The target was a tyrosine-protein phosphatase from Bacillales.

Target sequence: MIDIHCHILPGIDDGAKNIEDSLNMARAAVKQGIHTIIATPHHQNSKYLNPKEDILLKVSELNEAIQEENISITILPGQETRIYGEILEDYNNNEILPLNHSNYLFIELPSGHVPRYTQQLLYDIQLQGLIPIIVHPERNQEIIERPEILFQFVEKGALTQVTAASISGAFGKKIKEFSFQLIDASLTHFLASDAHNISNRNFKVVEAFDLVEKRYGVDTVDMFLENAEYLVSGKSVFKDIPTKVKRKKILGIF

Starting nanobody, numbered sequentially along the chain: EVQLVESGGGLVQPGGSLRLSCAASGFKFSNYFMAWFRQAPGKEREGVSGIQPSVGTTYYADSVKGRFTISSDNAKNTVYLQMNSLRPEDTAVYYCARLLNVDGWYTGSGSVRYWGKGTLVTVSS

Modelled complex:
């Protein structure tokens, strides 16, 4: 399988601290059945600045180390960009890196809110011929409280990526249940690890896909696995017509 | 519907050969890890061999290395196990399995949801 969201590059964000951590993450990914990772370091958040050229160098160096260690995995370049107003200016200045040099662009929202300019920026990104992917929307507090915000983004052409750890329950029951509500409503198009280490922020993709298969069947698992392949190849991904998130009914009176 | 159909089991003398086949349907064959497991009478089900059809990587239990060969025909969605130099301790029901990961096939501890019905291999003089 292909993992499109991973903090595996050494020493550049809150993921792998050094090359040995990166190699241990690569070995853990192979055990999960992953043969390809898109490295997506944080960029333009309050802590980390990782422009395209720095990422490309680190990906090349890590692939060399992986080959020397005979680890059966390939690292592709990518970036997890925190949303900000100048994304398109910086894209045109060669600082923003879509996943594997495709048209698919990761956008991270702040954890606590959705910036007011988000809808306009997502539209402008699409006018440039890019396809915005909102990462882990299930971990945004405003979206959890008002999921119709995400529905409007998806209805207008944005894609989303749900985190394997959210589905597995590592971020708690509330985020787990909301992740399933996003799948129910066709509001998410990719499932990826967002792995940072081999401990508390590990891959979890096998556990997550097993739960998805139990709940939705094999066709939903195949859709997520194939969408990752289509993304890497620069092809259009499968997407159903989105619906609004429905309230869960409790057994009893209603 | 996911289906795994094994064939090619039978009675063989020690030192003989058998070829097992597993026809898979109802899923994207190349998305997954395919494995052979076996269960001898009174023993736990154990991993024998595995393959990733998309990349062609193969895996073997130490007890079968050099004697067994796993392969796939991706156009036919079929996995094969060529068993040579068979021993009485190879007597078991052989199961085809579909997995998401490599880690579960070595120990029989993986979460395997889809099994074939099994095919009996008996190695006896």
């Amino acid at each position: 399988m292909i993992d499109i969201h991973c903090h595996i590059l050494p020493g550049i964000d809150d993921g792998a601290k050094n090359i040995e951590d990166s190699l241990n993450m690569a070995r853990a990914a192979v055990k999960q059945g992953i043969h390809t990772i898109i490295a997506t370091p944080h960029h333009q958040n309050s802590k980390y600045l990782n422009p395209k050229e720095d990422i490309l160098l680190k990906v090349s160096e890590l692939n060399e180390a992986i080959q020397e260690e005979n680890i059966s995995i390939t690292i592709l370049p990518g970036q997890e960009t925190r949303i900000y107003g100048e994304i398109l200016e910086d894209y045109n200045n060669n600082e923003i890196l879509p996943l594997n040099h495709s048209n698919y662009l990761f956008i991270e929202l702040p954890s606590g809110h959705v910036p007011r300019y988000t809808q306009q920026l997502l539209y402008d990104i699409q006018l440039q011929g890019l396809i915005p992917i909102i990462v882990h929307p299930e971990r945004n507090q405003e979206i959890i409280e008002r999921p119709e915000i995400l529905f409007q983004f998806v209805e207008k052409g944005a894609l989303t990526q749900v985190t394997a750890a959210s589905i597995s329950g590592a971020f708690g029951k509330k985020i787990k249940e909301f992740s399933f509500q996003l799948i129910d409503a066709s509001l998410t198009h990719f499932l990826a690890s967002d792995a940072h280490n081999i401990s508390n922020r590990n891959f979890k993709v096998v556990e997550a896909f097993d739960l998805v298969e139990k709940r939705y069947g094999v066709d939903t698992v195949d859709m997520f696995l194939e969408n990752a392949e289509y993304l890497v190849s620069g092809k259009s991904v499968f997407k159903d017509i989105p619906t609004k998130v429905k309230r869960k009914k409790i057994l009893g009176i209603f | 519907e996911v289906q795994l159909v094994e064939s090619g089991g039978g009675l063989v003398q020690p030192g003989g050969s058998l070829r097992l086949s597993c026809a898979a349907s109802g899923f994207k064959f190349s998305n997954y890890f395919m494995a052979w497991f076996r269960q001898a009478p009174g023993k736990e089900r154990e991993g024998v061999s595995g393959i990733q059809p998309s990349v062609g990587t193969t895996y073997y239990a130490d007890s079968v290395k050099g004697r067994f060969t796993i392969s796939s025909d991706n156009a036919k969605n079929t996995v094969y196990l060529q068993m040579n130099s068979l021993r009485p301790e190879d007597t078991a029901v052989y199961y085809c399995a579909r997995l998401l990961n490599v880690d579960g096939w070595y120990t029989g501890s993986g979460s395997v949801r889809y099994w074939g019905k099994g095919t009996l291999v008996t190695v006896s003089s």

All structures and changes in binding described here were predicted by computation, and none was measured.

The first variant changed the binder's arginine 98 to serine, and it was far inferior to the starting design by the score. Arg98, in CDR3, had formed a salt bridge with the target's Glu213, whereas the variant could not be placed reliably on the target. Serine is short and uncharged, so the loss of that ion pair was a likely cause.

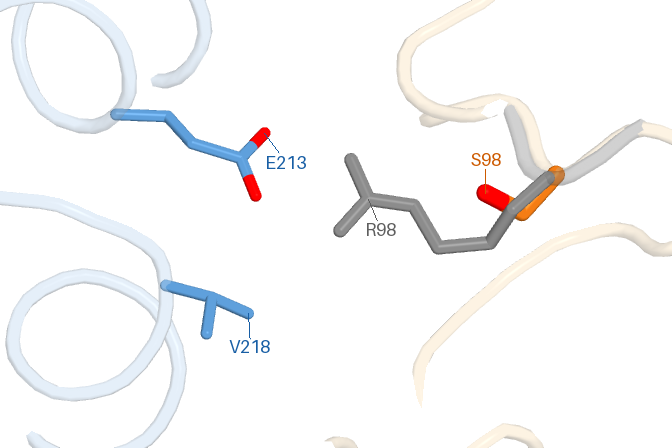
Arginine 98 to serine, overlaid on the earlier pose near Glu213 and Val218, with the old side chain gray, the new one orange and target residues blue. Throughout, dashed lines are the polar contacts of just the one model drawn; the description keeps to bonds found in a majority of the models.

Arginine 98 to asparagine, together with tyrosine 114 to histidine, underperformed the starting design by a wide margin in silico. Both original CDR3 residues had engaged the target's Glu213, Arg98 through its charge and Tyr114 through a hydrogen bond and close packing. No dependable binding mode emerged. Weaker pairing with the glutamate was plausible, although the two substitutions could not be assessed separately.

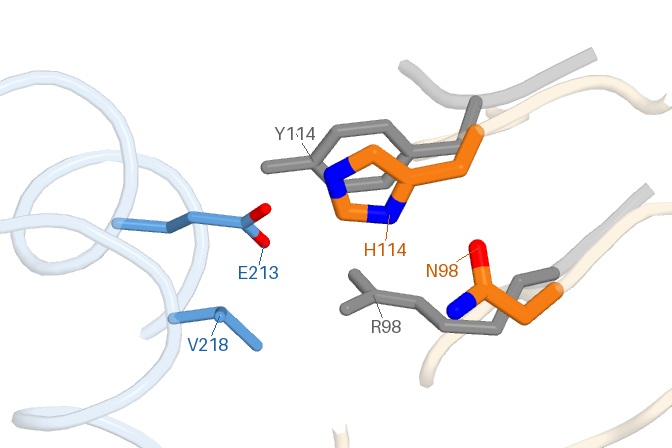
Arginine 98 to asparagine and tyrosine 114 to histidine, with the target's Glu213 and Val218.

Changing asparagine 31 to aspartate in CDR1 was expected to reduce affinity sharply. Asn31 had hydrogen-bonded to the target's Asp222 and rested against Leu225, and the variant's position was uncertain. Aspartate has nearly the same shape but carries a negative charge, which was probably repelled by the target's Asp222, Glu226 and Glu229.

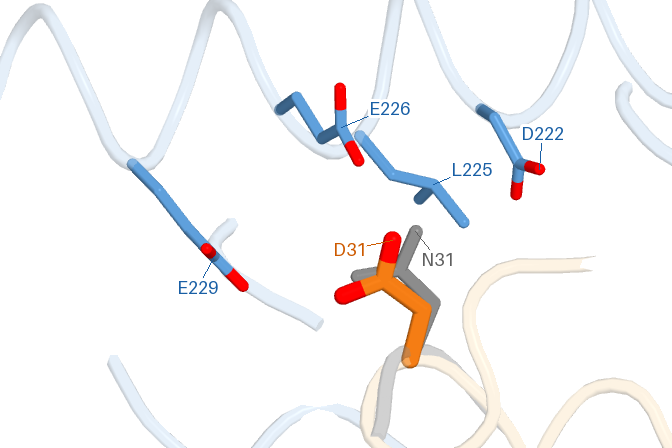
Asparagine 31 to aspartate, overlaid on the earlier pose beside the target's Asp222, Leu225, Glu226 and Glu229.

With arginine 113 changed to tryptophan, the design scored as far inferior. In CDR3, Arg113 had formed salt bridges with the target's Asp210 and Glu213, donated a hydrogen bond to the Asp210 backbone and lain along Glu213 and Lys214. The variant had no well-defined pose, presumably because a neutral, rigid ring could not reproduce this charged network.

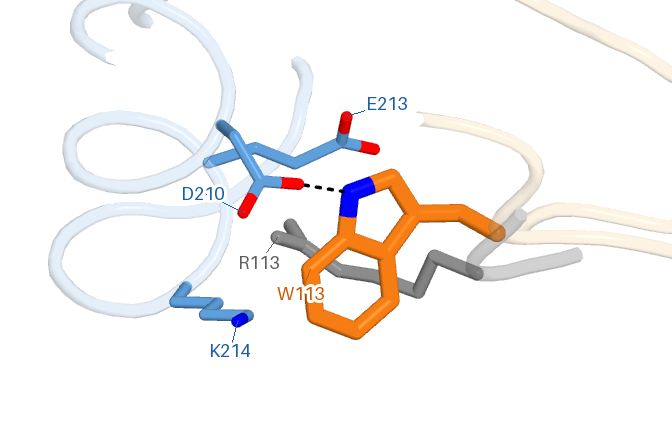
Arginine 113 to tryptophan, with the target's Asp210, Glu213 and Lys214.

A variant changing asparagine 101 to phenylalanine underperformed in silico. Asn101, in CDR3, had sat against the target's Gln32 and Val206, and phenylalanine kept only Val206. The binder's Asp103 also stopped packing against the target's Lys31, suggesting that the larger side chain disturbed the neighbouring stretch of loop.

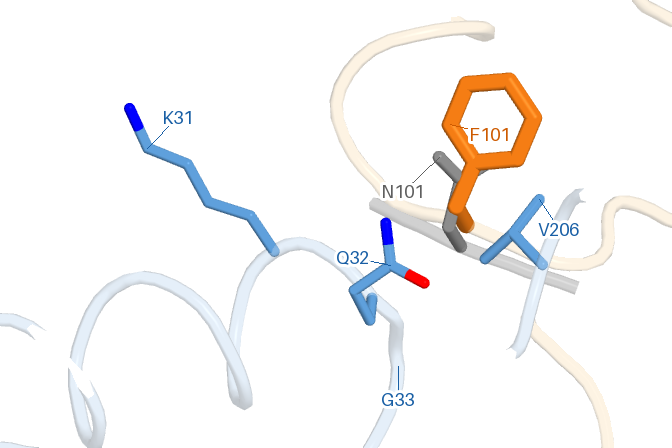
Asparagine 101 to phenylalanine, with the target's Lys31, Gln32, Gly33 and Val206.

Combining valine 55 to tryptophan with asparagine 101 to phenylalanine was expected to reduce affinity greatly. Val55, in CDR2, had leaned on the target's His35, and Asn101 on Gln32 and Val206, but no credible complex was obtained with both replaced. Since Phe101 alone had cost less, tryptophan probably added a penalty, perhaps by crowding His35.

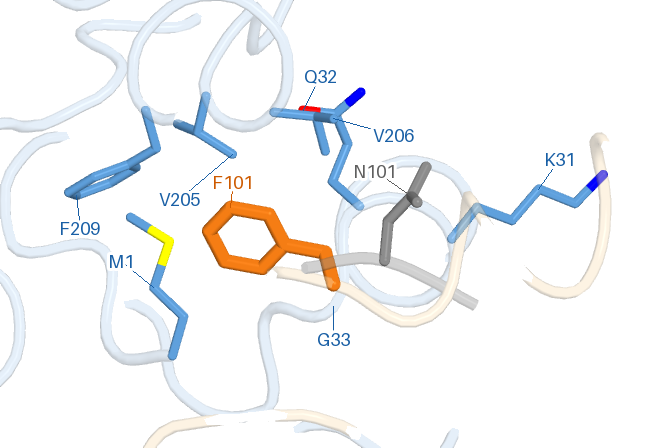
Asparagine 101 to phenylalanine in the double variant, with target residues including Lys31, Gln32, Val206 and Phe209.

Substituting glutamine at the same site as the earlier tryptophan, arginine 113 to glutamine, gave a variant far inferior by the score. Its placement on the target was unresolved. Glutamine can donate hydrogen bonds, but it is shorter than arginine and cannot form salt bridges with the target's Asp210 and Glu213. Polarity alone appeared insufficient here.

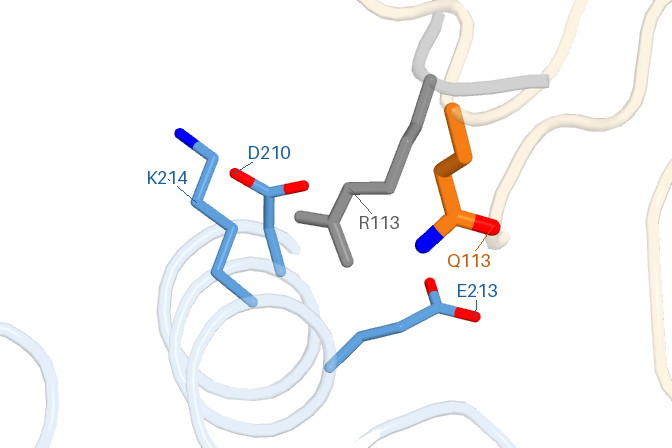
Arginine 113 to glutamine, overlaid on the earlier pose beside the target's Asp210, Glu213 and Lys214.

Phenylalanine 27 to methionine, paired with glycine 108 to alanine, outperformed the starting design in silico, and both substitutions were carried into the new incumbent. In CDR1, Phe27 had only grazed the target's Val218 and Asp222. Met27 settled against Val218, and the binder's Tyr32 gained contact with that valine too. A flexible, nonpolar chain may have fitted this spot better than a ring. Position 108, in CDR3, had no persistent contact with the target before or after, but an indirect effect was possible, so neither substitution could be credited alone.

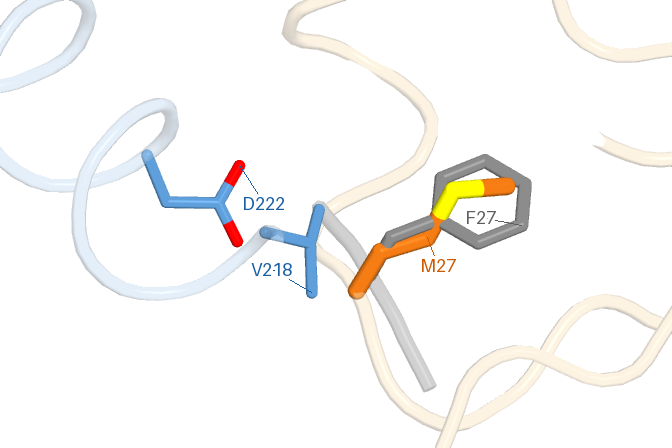
Phenylalanine 27 to methionine, with the target's Val218 and Asp222.

Changing tyrosine 32 to isoleucine was expected to reduce affinity greatly relative to this incumbent. Tyr32, in CDR1, had covered the target's Val218, Val221, Asp222 and Leu225 while hydrogen-bonding to Asp222. The variant found no convincing pose. Isoleucine is nonpolar, but it probably lacked the reach and flat face needed for this helical surface, and it has no hydroxyl.

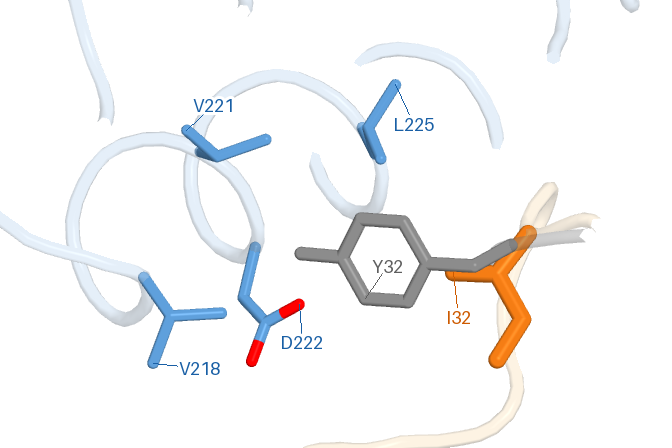
Tyrosine 32 to isoleucine, overlaid on the earlier pose beside the target's Val218, Val221, Asp222 and Leu225.

A variant carrying asparagine 31 to lysine and tyrosine 114 to glutamine fell far below the incumbent by the score. Asn31 had touched the target's Asp222 and Leu225, and Tyr114 had bonded to Glu213, but the new complex was too uncertain to assign contacts. Lysine might have complemented the nearby acidic residues, yet any such benefit did not rescue the pair. Either its long chain or the loss of the tyrosine could have been responsible.

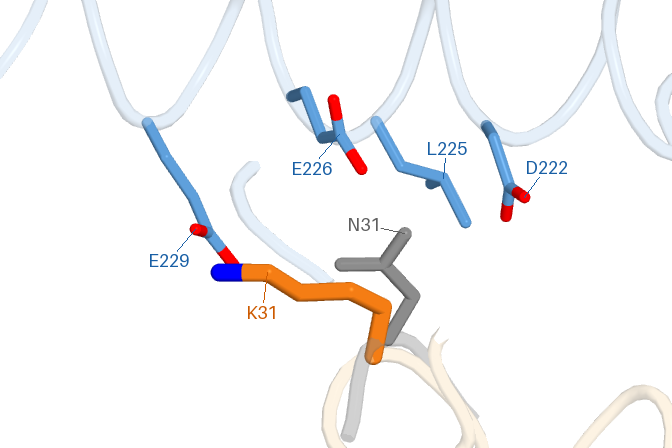
Asparagine 31 to lysine, overlaid on the earlier pose beside the target's Asp222, Leu225, Glu226 and Glu229.

Asparagine 101 to serine, made with arginine 113 to lysine, underperformed heavily in silico. Ser101 kept contact with the target's Gln32 but lost Val206. Lys113 still lay against Glu213, but without the salt bridges or the hydrogen bond to the Asp210 backbone, and the binder's Tyr32 lost Val218. The missing bonds suggested that arginine's broad guanidinium group mattered beyond its charge, although serine's share of the decline was unknown.

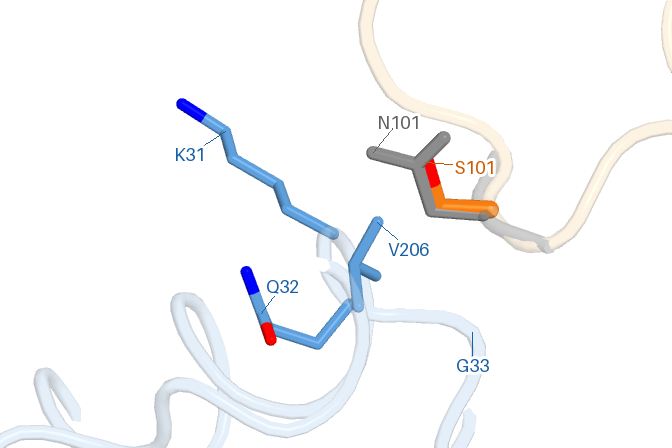
Asparagine 101 to serine, with the target's Lys31, Gln32, Gly33 and Val206.

The substitution of aspartate 103 to serine in CDR3 was expected to reduce affinity. In the incumbent, Asp103 had rested against the target's Lys31 and shared a backbone-to-backbone hydrogen bond with it, whereas Ser103 only brushed that residue. A salt bridge between the binder's Lys28 and the target's Glu226 also disappeared. Aspartate may have helped hold the loop in place, its negative charge suiting the nearby lysine.

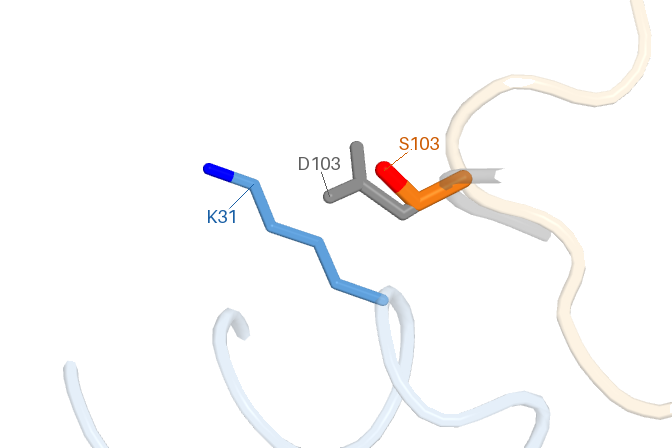
Aspartate 103 to serine, with the target's Lys31.

Changing asparagine 101 to glycine produced a variant superior by the score, which became the incumbent. Where Asn101 had pressed against the target's Gln32 and Val206, Gly101 made only glancing contact with Lys31, Gln32, Gly33 and Val206. The binder's Leu100 also lost Val206, so the contacts did not explain the gain. Glycine may have relieved crowding or allowed a more favorable backbone turn, consistent with the poorer result for phenylalanine.

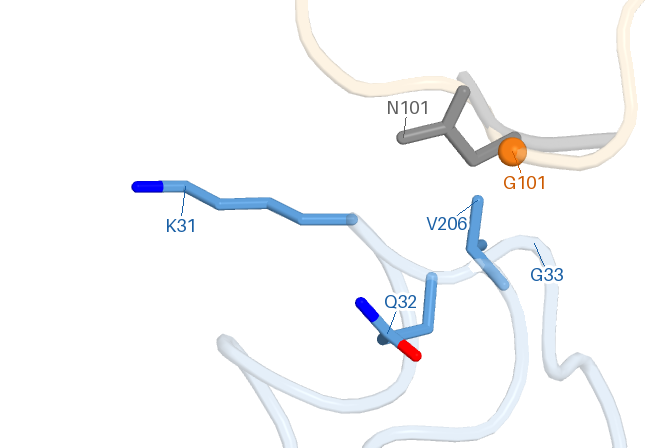
Asparagine 101 to glycine, with the target's Lys31, Gln32, Gly33 and Val206.

With tyrosine 32 changed to arginine, the variant greatly underperformed the incumbent in silico and could not be positioned with confidence. Arginine could in principle have paired with the target's Asp222, but tyrosine had also covered the nonpolar Val218, Val221 and Leu225. Taken with the isoleucine result, this suggested that the site needed a ring and a hydrogen-bonding group together.

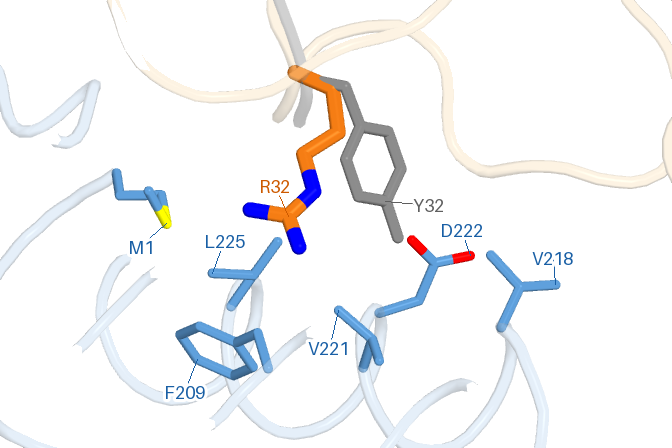
Tyrosine 32 to arginine, overlaid on the earlier pose among target residues including Val218, Val221, Asp222 and Leu225.

Changing asparagine 31 to valine was expected to enhance affinity, and this variant replaced the incumbent. Val31 kept the contact with the target's Leu225 while giving up the hydrogen bond to Asp222. A compact nonpolar side chain probably suited the leucine better. The hydrogen bond was evidently dispensable, which supported charge repulsion as the reason aspartate had fared badly.

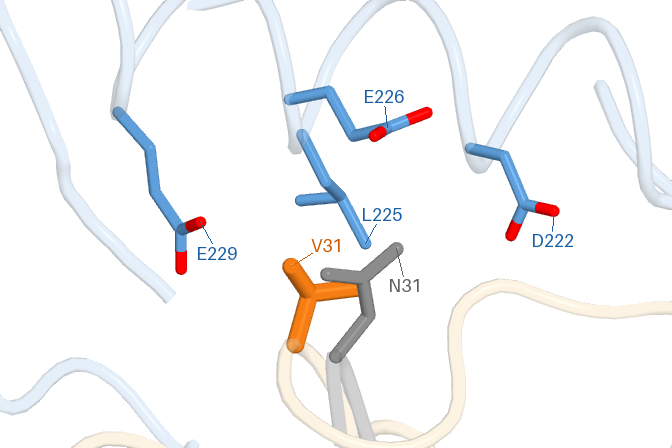
Asparagine 31 to valine, with the target's Asp222, Leu225, Glu226 and Glu229.

The best design overall carried phenylalanine 27 to methionine, asparagine 31 to valine, asparagine 101 to glycine and glycine 108 to alanine. It was far superior to the start by the score, and its interface was predicted with confidence.

Final sequence: EVQLVESGGGLVQPGGSLRLSCAASGMKFSVYFMAWFRQAPGKEREGVSGIQPSVGTTYYADSVKGRFTISSDNAKNTVYLQMNSLRPEDTAVYYCARLLGVDGWYTASGSVRYWGKGTLVTVSS

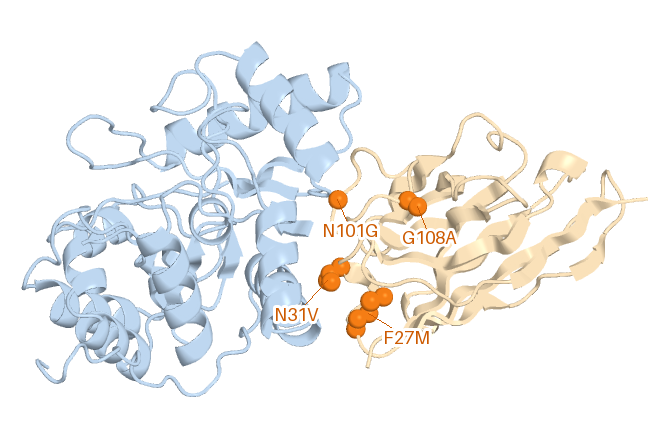
The final complex, with the target pale blue, the binder pale orange and side chains that differ from the start as orange spheres.

On this target, the predictions favored a binder that met the acidic Asp210 and Glu213 with Arg113, supported at Glu213 by Arg98 and Tyr114. Against the target's helical surface from Val218 to Leu225, they favored Tyr32 for its ring and its hydrogen bond to Asp222, and a compact nonpolar residue at binder position 31. Met27 was favored only as tested, alongside Ala108. Near the target's Lys31 to Gly33, they preferred glycine at 101 and aspartate at 103, with the backbones of the binder's Val102 and Asp103 bonding to Lys31. They disfavored replacing either arginine, even in the variant with lysine at 113, as well as removing the tyrosine at 32, putting a negative charge at 31, and adding bulky aromatics at 101 or, probably, 55.